A phenylalanine next to a histidine forms an aromatic landmark at this binding site on a bacterial hydrogenase maturation protease. The rest of the site is mostly helical, mixing aliphatic side chains with polar and acidic ones.

Target sequence: MRVIVAGVGYRNLRDHSVGVAVVDRLEARAWPADVVVEDLSYNPIAVVQRLEDEPAARRFERAVVVAAVERGRGPGTVTAYCWDGVLPGDDEIQRAVTEAVTGVIALDNTLIVTRHFGALPDEVIVVEVEPAVHEFGETFSDAVAAVFDSVCELVAGLATAAGAAAQLPRAPLGGPVSAGLRVR

Starting minibinder, 92 residues: MNQYKINVLEKILERYPNIDKNVVKYVREFIAYVKEVLKKSGKPDDEVVFSKEVLKELEKYKKKIKKHIEKNKDDKENPLAYRVIAVVIDHF

Predicted starting complex, target first:
Amino acid sequence: MRVIVAGVGYRNLRDHSVGVAVVDRLEARAWPADVVVEDLSYNPIAVVQRLEDEPAARRFERAVVVAAVERGRGPGTVTAYCWDGVLPGDDEIQRAVTEAVTGVIALDNTLIVTRHFGALPDEVIVVEVEPAVHEFGETFSDAVAAVFDSVCELVAGLATAAGAAAQLPRAPLGGPVSAGLRVR
Amino acid sequence: MNQYKINVLEKILERYPNIDKNVVKYVREFIAYVKEVLKKSGKPDDEVVFSKEVLKELEKYKKKIKKHIEKNKDDKENPLAYRVIAVVIDHF
């Protein structure tokens, strides 16, 4: 099974570097020939081209995508899900393409643009890390630092497990809605 | 980068092959013109500054494309294609 492990984020942006940092950690390991670990923190249209550069017989069958994303879940919350592949409405797709044209890099616009142009595999596993801070710097917050090693192991396990997607909740982009926000 | 904007236009024409033939024609002509300008500049794509003459020519293409998009404003099958084309050409 051909798998890409993709980090999305910005270097030197503290917690928002977590996706890139996971890729940096995992690139140092030996992987099966069918697993590729890459930093996809560049223009989402260029990501489409990168994914399409694989020959048709060798296209990826799973993408495991890791990034920091502000979802209101409390800092350091790790949410893993299998994306249902359902694109948002036309307004959101147009916004994601406009962001890509202007050079904005984010988990959501990368997934929307790559799915819209048909470059993503059917199995897309998303690992979201809730950040505590959004500022220039080399270090994680305490909350993200505390989960970093376990995120790396989670992503590595999802890249190699044959049934990885079946073990996760299937959800729209952003993941299951019920987390934490139901506490009164 | 101009190349990423060109790639979006090319991908949208590929994704929506049944949009208005005049929109397709003028978008392809627009792409070809921009590629020619970039080639003749000899500069890296992110360093190219379009001259007043180039900008005036781009506006002619944009007006033609937008005119044909407006003629198709009621197309319920491909509304996103026309919206994306209109947005992207304005970023050149």

That aromatic pair is the target's Phe117 and His116. The binder's helix 1 lies against them and also reaches target Ile45, Gln49 and Glu52, while its helix 4 follows the target helix containing Asp90 through Thr102. All structures and binding effects here are computed, not measured, and may be mistaken. Each step makes one or more swaps in the template, meaning the best binder so far.

## Step 1: Lys5Arg + Arg15Pro

Lys5Arg + Arg15Pro comes out far behind the starting design in the prediction. In the template's helix 1, Lys5 rests on target Val101 and Arg15 hydrogen-bonds to the backbone of target His116. The variant cannot be placed reliably on the target. Proline is the likelier culprit, since it cannot donate that bond and tends to break helices, but the two swaps are not separated.

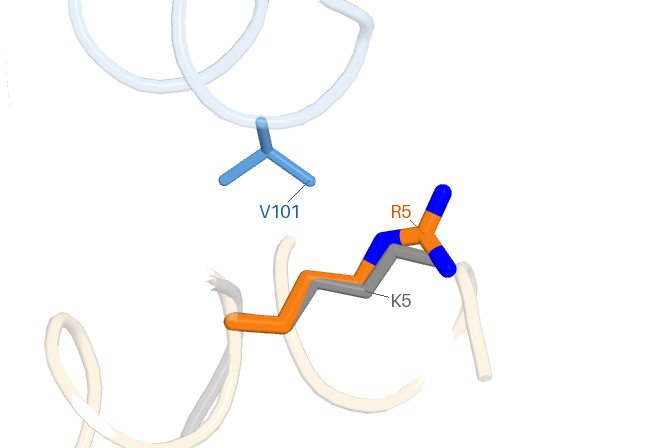
Lys5Arg is laid onto the template's pose near target Val101, with the old side chain gray, the new one orange and target residues blue. The close-ups each come from a single predicted structure, whose polar contacts are dashed; a bond that most other predictions lack is treated as absent in the text.

## Step 2: Val87Glu

With Val87Glu, the design is predicted to bind far better. Valine at this helix 4 position simply touches target Thr98. Glutamate keeps that contact and adds hydrogen bonds to target Gln94 and Thr98, suggesting that this polar patch suits an acceptor long enough to reach both. On helix 1, Val8 gains contact with target Val97 and Val101, and Asn7 with Ile45, while Tyr4 leaves target Ala46. This variant becomes the template.

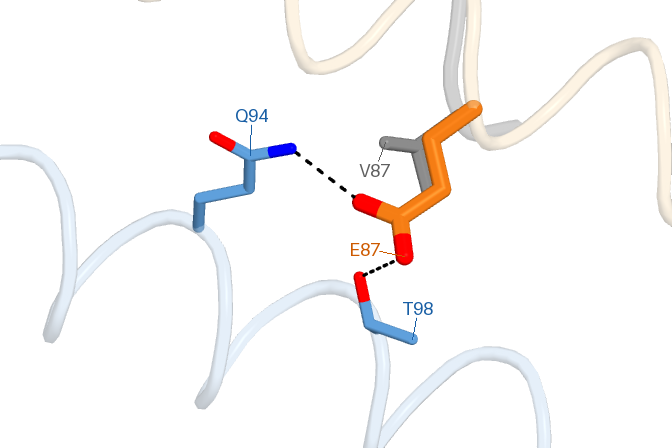
Val87Glu is shown with target Gln94 and Thr98.

## Step 3: Leu80Phe + Glu87Asp

The prediction puts Leu80Phe + Glu87Asp, both on helix 4, far behind the new template. Phe80 keeps leucine's contacts with target Asp90, Ile93 and Gln94 and also reaches His116, which loses its contact with binder Tyr16. Asp87, one carbon shorter than glutamate, still bonds to target Thr98 but no longer to Gln94. The shorter reach, crowding near the histidine, or both could be responsible.

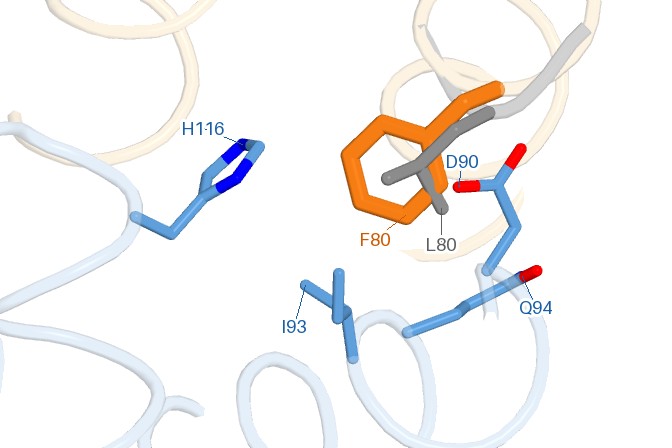
Leu80Phe is shown among target Asp90, Ile93, Gln94 and His116.

## Step 4: Val8Phe

Val8Phe is predicted to bind much worse. From helix 1, valine nestles against target Ile45, Val97 and Val101. The ring gives up Val97 and reaches target Ala100 and Phe117, while binder Glu87 loses its bond to target Gln94. A large side chain here probably shifts how both helices sit, so touching more of the target need not mean fitting it better.

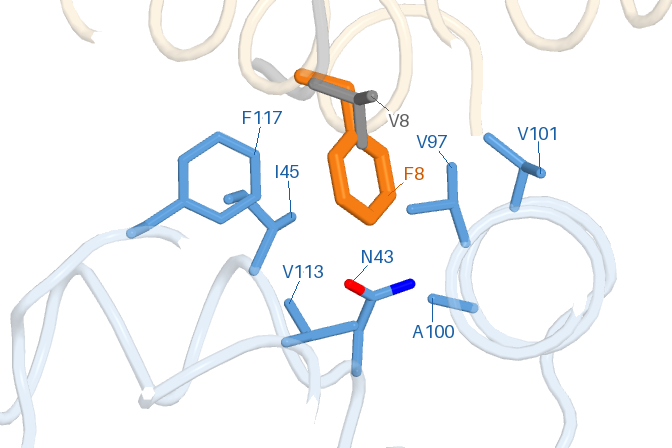
Val8Phe is shown with target residues including Ile45, Val97, Ala100, Val101 and Phe117.

## Step 5: Arg83Lys

Arg83Lys falls far behind in the prediction. The arginine, on helix 4, forms a salt bridge with target Asp91 and both lies against and hydrogen-bonds to target Gln94. No dependable arrangement emerges for the lysine variant. Lysine keeps the charge, so what is missing is probably arginine's broad, flat guanidinium group, which can engage neighbouring partners at once.

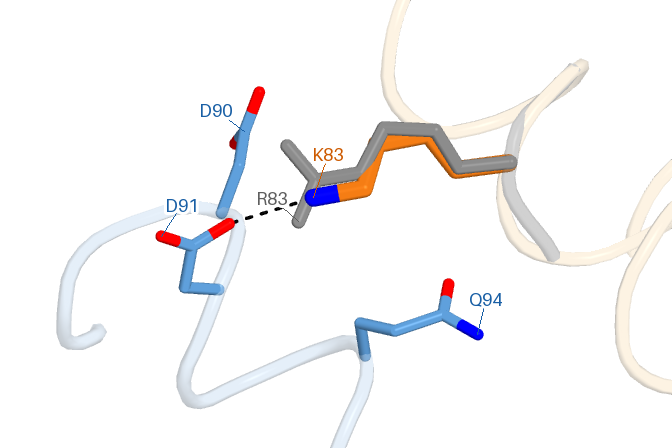
Arg83Lys appears beside target Asp90, Asp91 and Gln94.

## Step 6: Tyr4Phe

Predicted binding is worse with Tyr4Phe. Near the start of helix 1, either ring lies against target Asn43 and Ile45. The only chemical difference is tyrosine's hydroxyl, and the contacts do not explain why removing it matters.

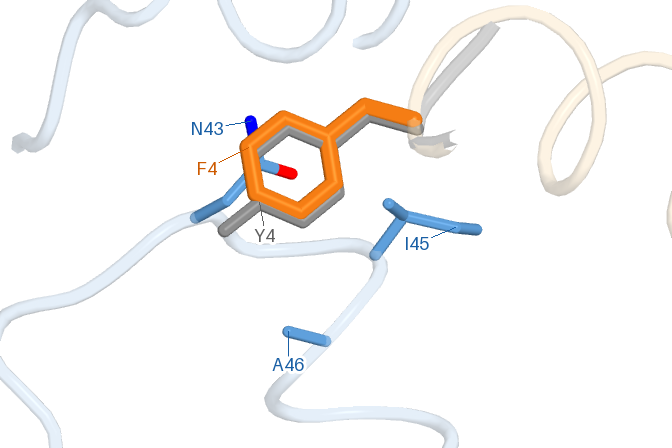
Tyr4Phe is shown with target Asn43, Ile45 and Ala46.

## Step 7: Asn7Ser + Val8Ile

Asn7Ser + Val8Ile comes out about level in the prediction, and the template stays as it is. On helix 1, serine preserves asparagine's contact with target Ile45 and its hydrogen bond to Gln49. Isoleucine keeps valine's hydrophobic partners and adds target Ala100. Both swaps seem to conserve the local chemistry, although opposing effects could also cancel.

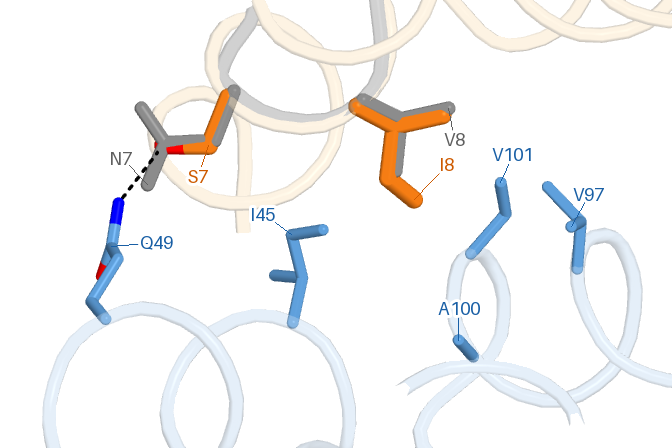
Asn7Ser + Val8Ile is shown with target Ile45, Gln49, Val97, Ala100 and Val101.

## Step 8: Tyr16Ile

The Tyr16Ile variant is predicted to bind far worse. Tyr16 sits in the loop after helix 1 and leans on target His116. With isoleucine there, the binder's position becomes uncertain. A branched aliphatic side chain may replace the ring poorly against the histidine, or may alter the loop itself.

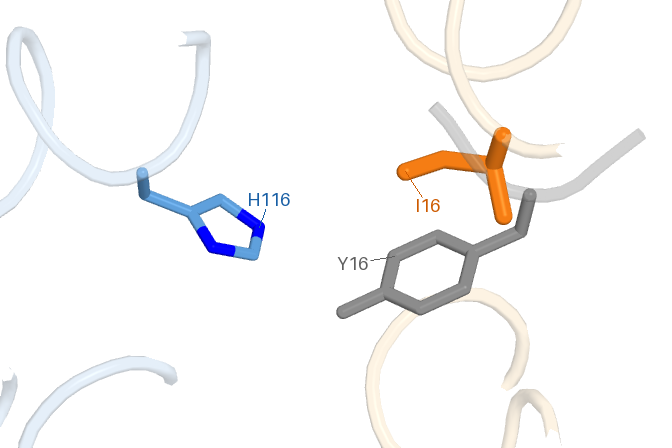
Tyr16Ile appears next to target His116.

## Step 9: Lys11Arg

Lys11Arg leaves predicted binding essentially unchanged and is not carried forward. Either side chain extends from helix 1 to form a salt bridge with target Glu52 and lie against Phe117. Elsewhere, binder Tyr4 picks up target Ala46 and binder Asn7 loses its bond to Gln49, among other shifts. Unlike position 83, this one appears to accept either long, positive residue.

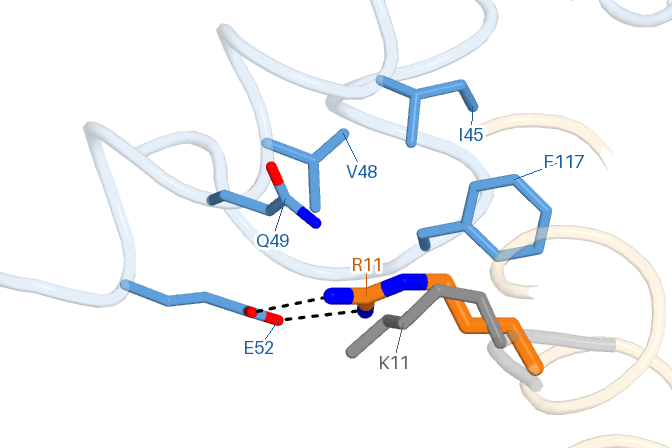
Lys11Arg is shown with target Ile45, Val48, Gln49, Glu52 and Phe117.

## Step 10: Tyr4Arg + Arg15Leu

Together, Tyr4Arg + Arg15Leu land far behind in the prediction. These helix 1 swaps remove the ring that meets target Asn43 and Ile45, and the arginine that bonds to the target's His116 backbone and touches Phe117. The modelled complex is too uncertain to show new contacts. Either loss could matter, and although both variants lacking Arg15 fare poorly, neither changes it alone.

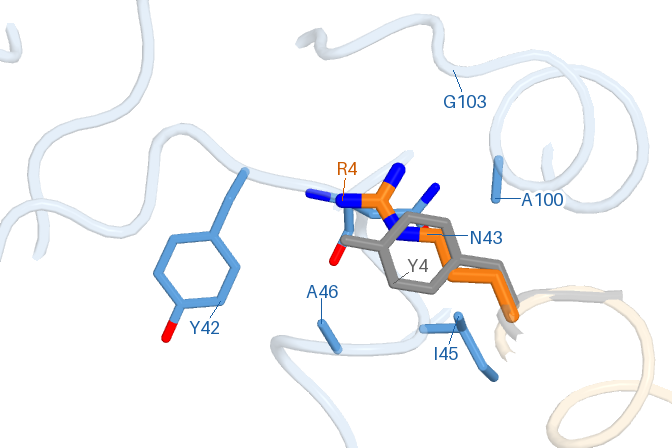
Tyr4Arg is laid onto the template's pose near target residues including Asn43, Ile45 and Ala46.

## Step 11: Val84Ala + Val88Tyr

Val84Ala + Val88Tyr is expected to bind much worse. In the template's helix 4, Val84 touches target Gln94 and Val88 touches target Val101. The variant has no trustworthy placement. Alanine may leave a gap, or tyrosine may be too bulky for the space between the helices, but their effects cannot be told apart.

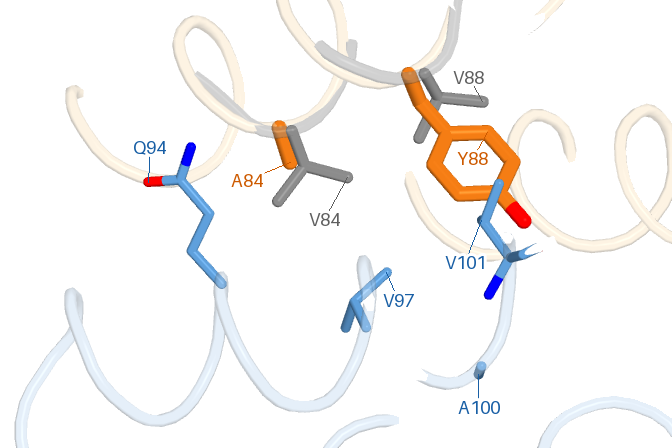
Val84Ala + Val88Tyr is overlaid on the template's pose with target Gln94, Val97, Ala100 and Val101.

## Step 12: Lys11Phe

In the prediction, Lys11Phe comes out far behind. The ring keeps contact with target Phe117 and adds Ile45 and Val48, but cannot pair with Glu52, which forms a salt bridge with binder Arg15 instead. Earlier in helix 1, Tyr4 comes away from target Asn43 and Ile45, and Asn7 also loses Ile45. The new hydrophobic contacts apparently do not repay the lost charge and the disturbed seating of the helix.

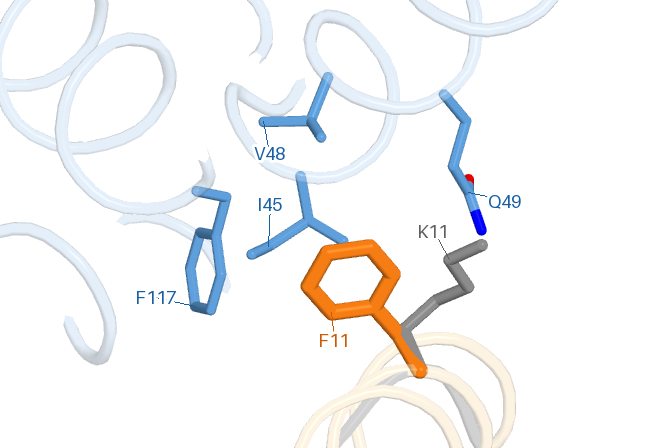
Lys11Phe is shown with the old binder laid onto the new pose, near target Ile45, Val48, Gln49 and Phe117.

## Step 13: Leu80Lys

Leu80Lys makes predicted binding far worse. Leucine on helix 4 fits against target Asp90, Ile93 and Gln94, whereas the lysine variant finds no well-defined position. The nearby aspartate might seem to invite a positive charge, but the result suggests that compact hydrophobic packing around Ile93 matters more.

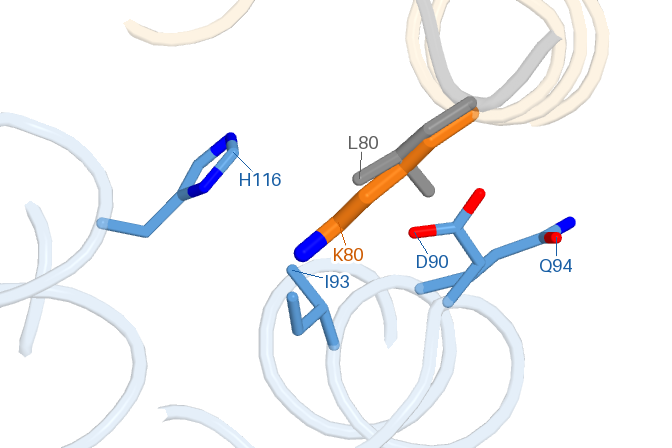
Leu80Lys is laid onto the template's pose with target Asp90, Ile93, Gln94 and His116.

## Step 14: Val8Ser + Val84Met

The pair Val8Ser + Val84Met is predicted to bind worse. Small, polar Ser8 keeps target Ile45 but loses Val97 and Val101. On helix 4, Met84 meets target Val97 in place of Gln94, and Glu87 loses its bond to Gln94. Methionine may partly fill the space that serine vacates, though neither swap is tested alone.

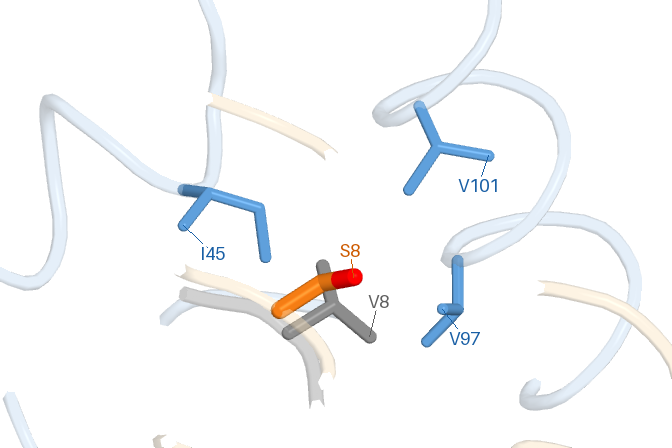
Val8Ser is shown with target Ile45, Val97 and Val101.

## Step 15: Tyr4Met

Tyr4Met ends up far behind in the prediction. Methionine still touches target Asn43, but both it and binder Asn7 are out of contact with target Ile45. Phenylalanine at position 4 keeps the Ile45 contact and costs less, which suggests that a flat ring seats this end of helix 1 better than a flexible chain does.

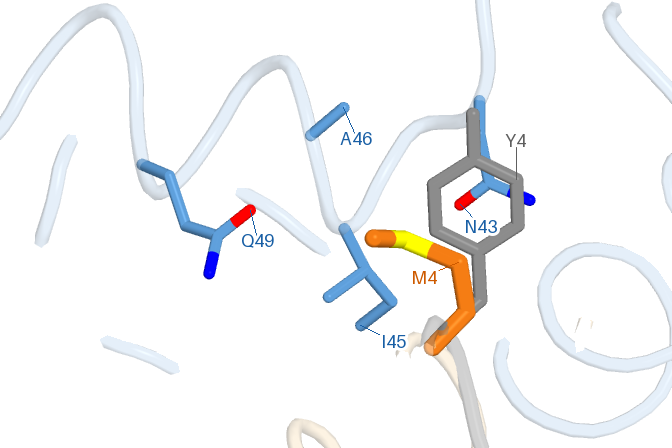
Tyr4Met appears with target Asn43, Ile45, Ala46 and Gln49.

## Step 16: Asn7Ile + Ile12Tyr

Asn7Ile + Ile12Tyr comes out ahead in the prediction and becomes the template. On helix 1, Ile12 touches only target Phe117, whereas tyrosine keeps that contact and also lies against and hydrogen-bonds to target His116. Binder Arg15 engages the histidine more fully, while binder Tyr16 lets go of it and Val88 leaves target Val101. Ile7 stays on target Ile45 but gives up the bond to Gln49. The richer network around His116 is a plausible cause, but the gain belongs to the two swaps together.

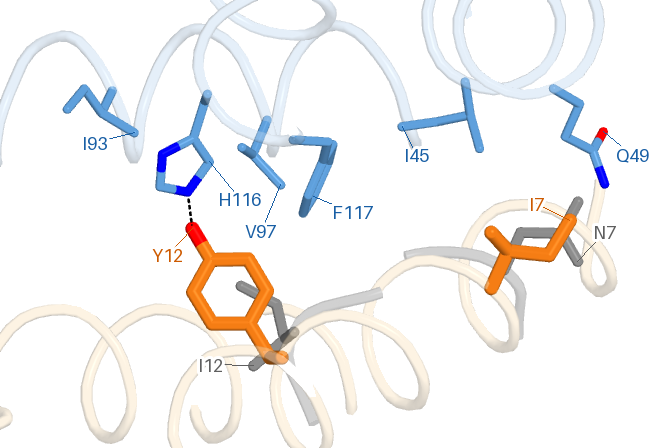
Asn7Ile + Ile12Tyr is shown with target residues including Ile45, Gln49, His116 and Phe117.

## What the target wants

The best design overall carries Asn7Ile + Ile12Tyr + Val87Glu. It is predicted to bind far better than the start, and its interface is modelled with confidence.

Final sequence: MNQYKIIVLEKYLERYPNIDKNVVKYVREFIAYVKEVLKKSGKPDDEVVFSKEVLKELEKYKKKIKKHIEKNKDDKENPLAYRVIAEVIDHF

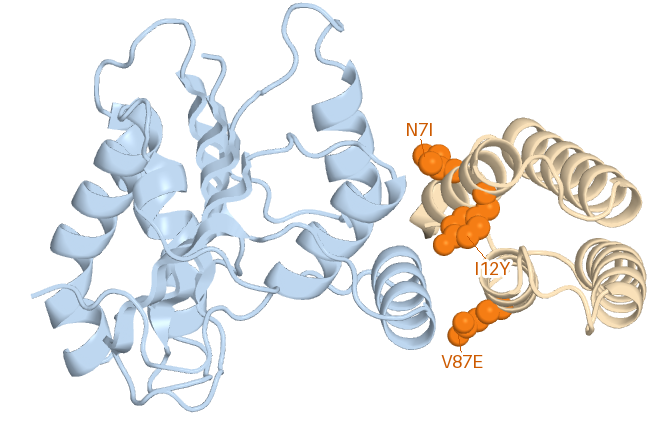
The whole final complex shows the target in pale blue and the binder in pale orange, with side chains that differ from the start as orange spheres.

On the binder's helix 4, the predictions favor long polar side chains that serve neighbouring partners: glutamate at 87 for target Gln94 and Thr98, the clearest single gain, and arginine at 83 for target Asp91 and Gln94. Beside them, they favor leucine at 80 against target Ile93.

On helix 1, they favor tyrosine at 4 against target Asn43 and Ile45, a modest branched residue such as valine or isoleucine at 8 among target Ile45, Val97 and Val101, and lysine or arginine at 11 for target Glu52 and Phe117. Binder Tyr12, tested only alongside Ile7, joins Arg15 around target His116, and tyrosine is preferred to isoleucine at loop position 16.

The predictions argue against an aromatic ring at binder position 8 or 11, lysine at 80 or 83, and giving up the tyrosine at 4. On the less direct evidence of paired swaps, they also discourage replacing Arg15, shortening Glu87, enlarging Leu80, putting serine at 8, or resizing the valines at 84 and 88.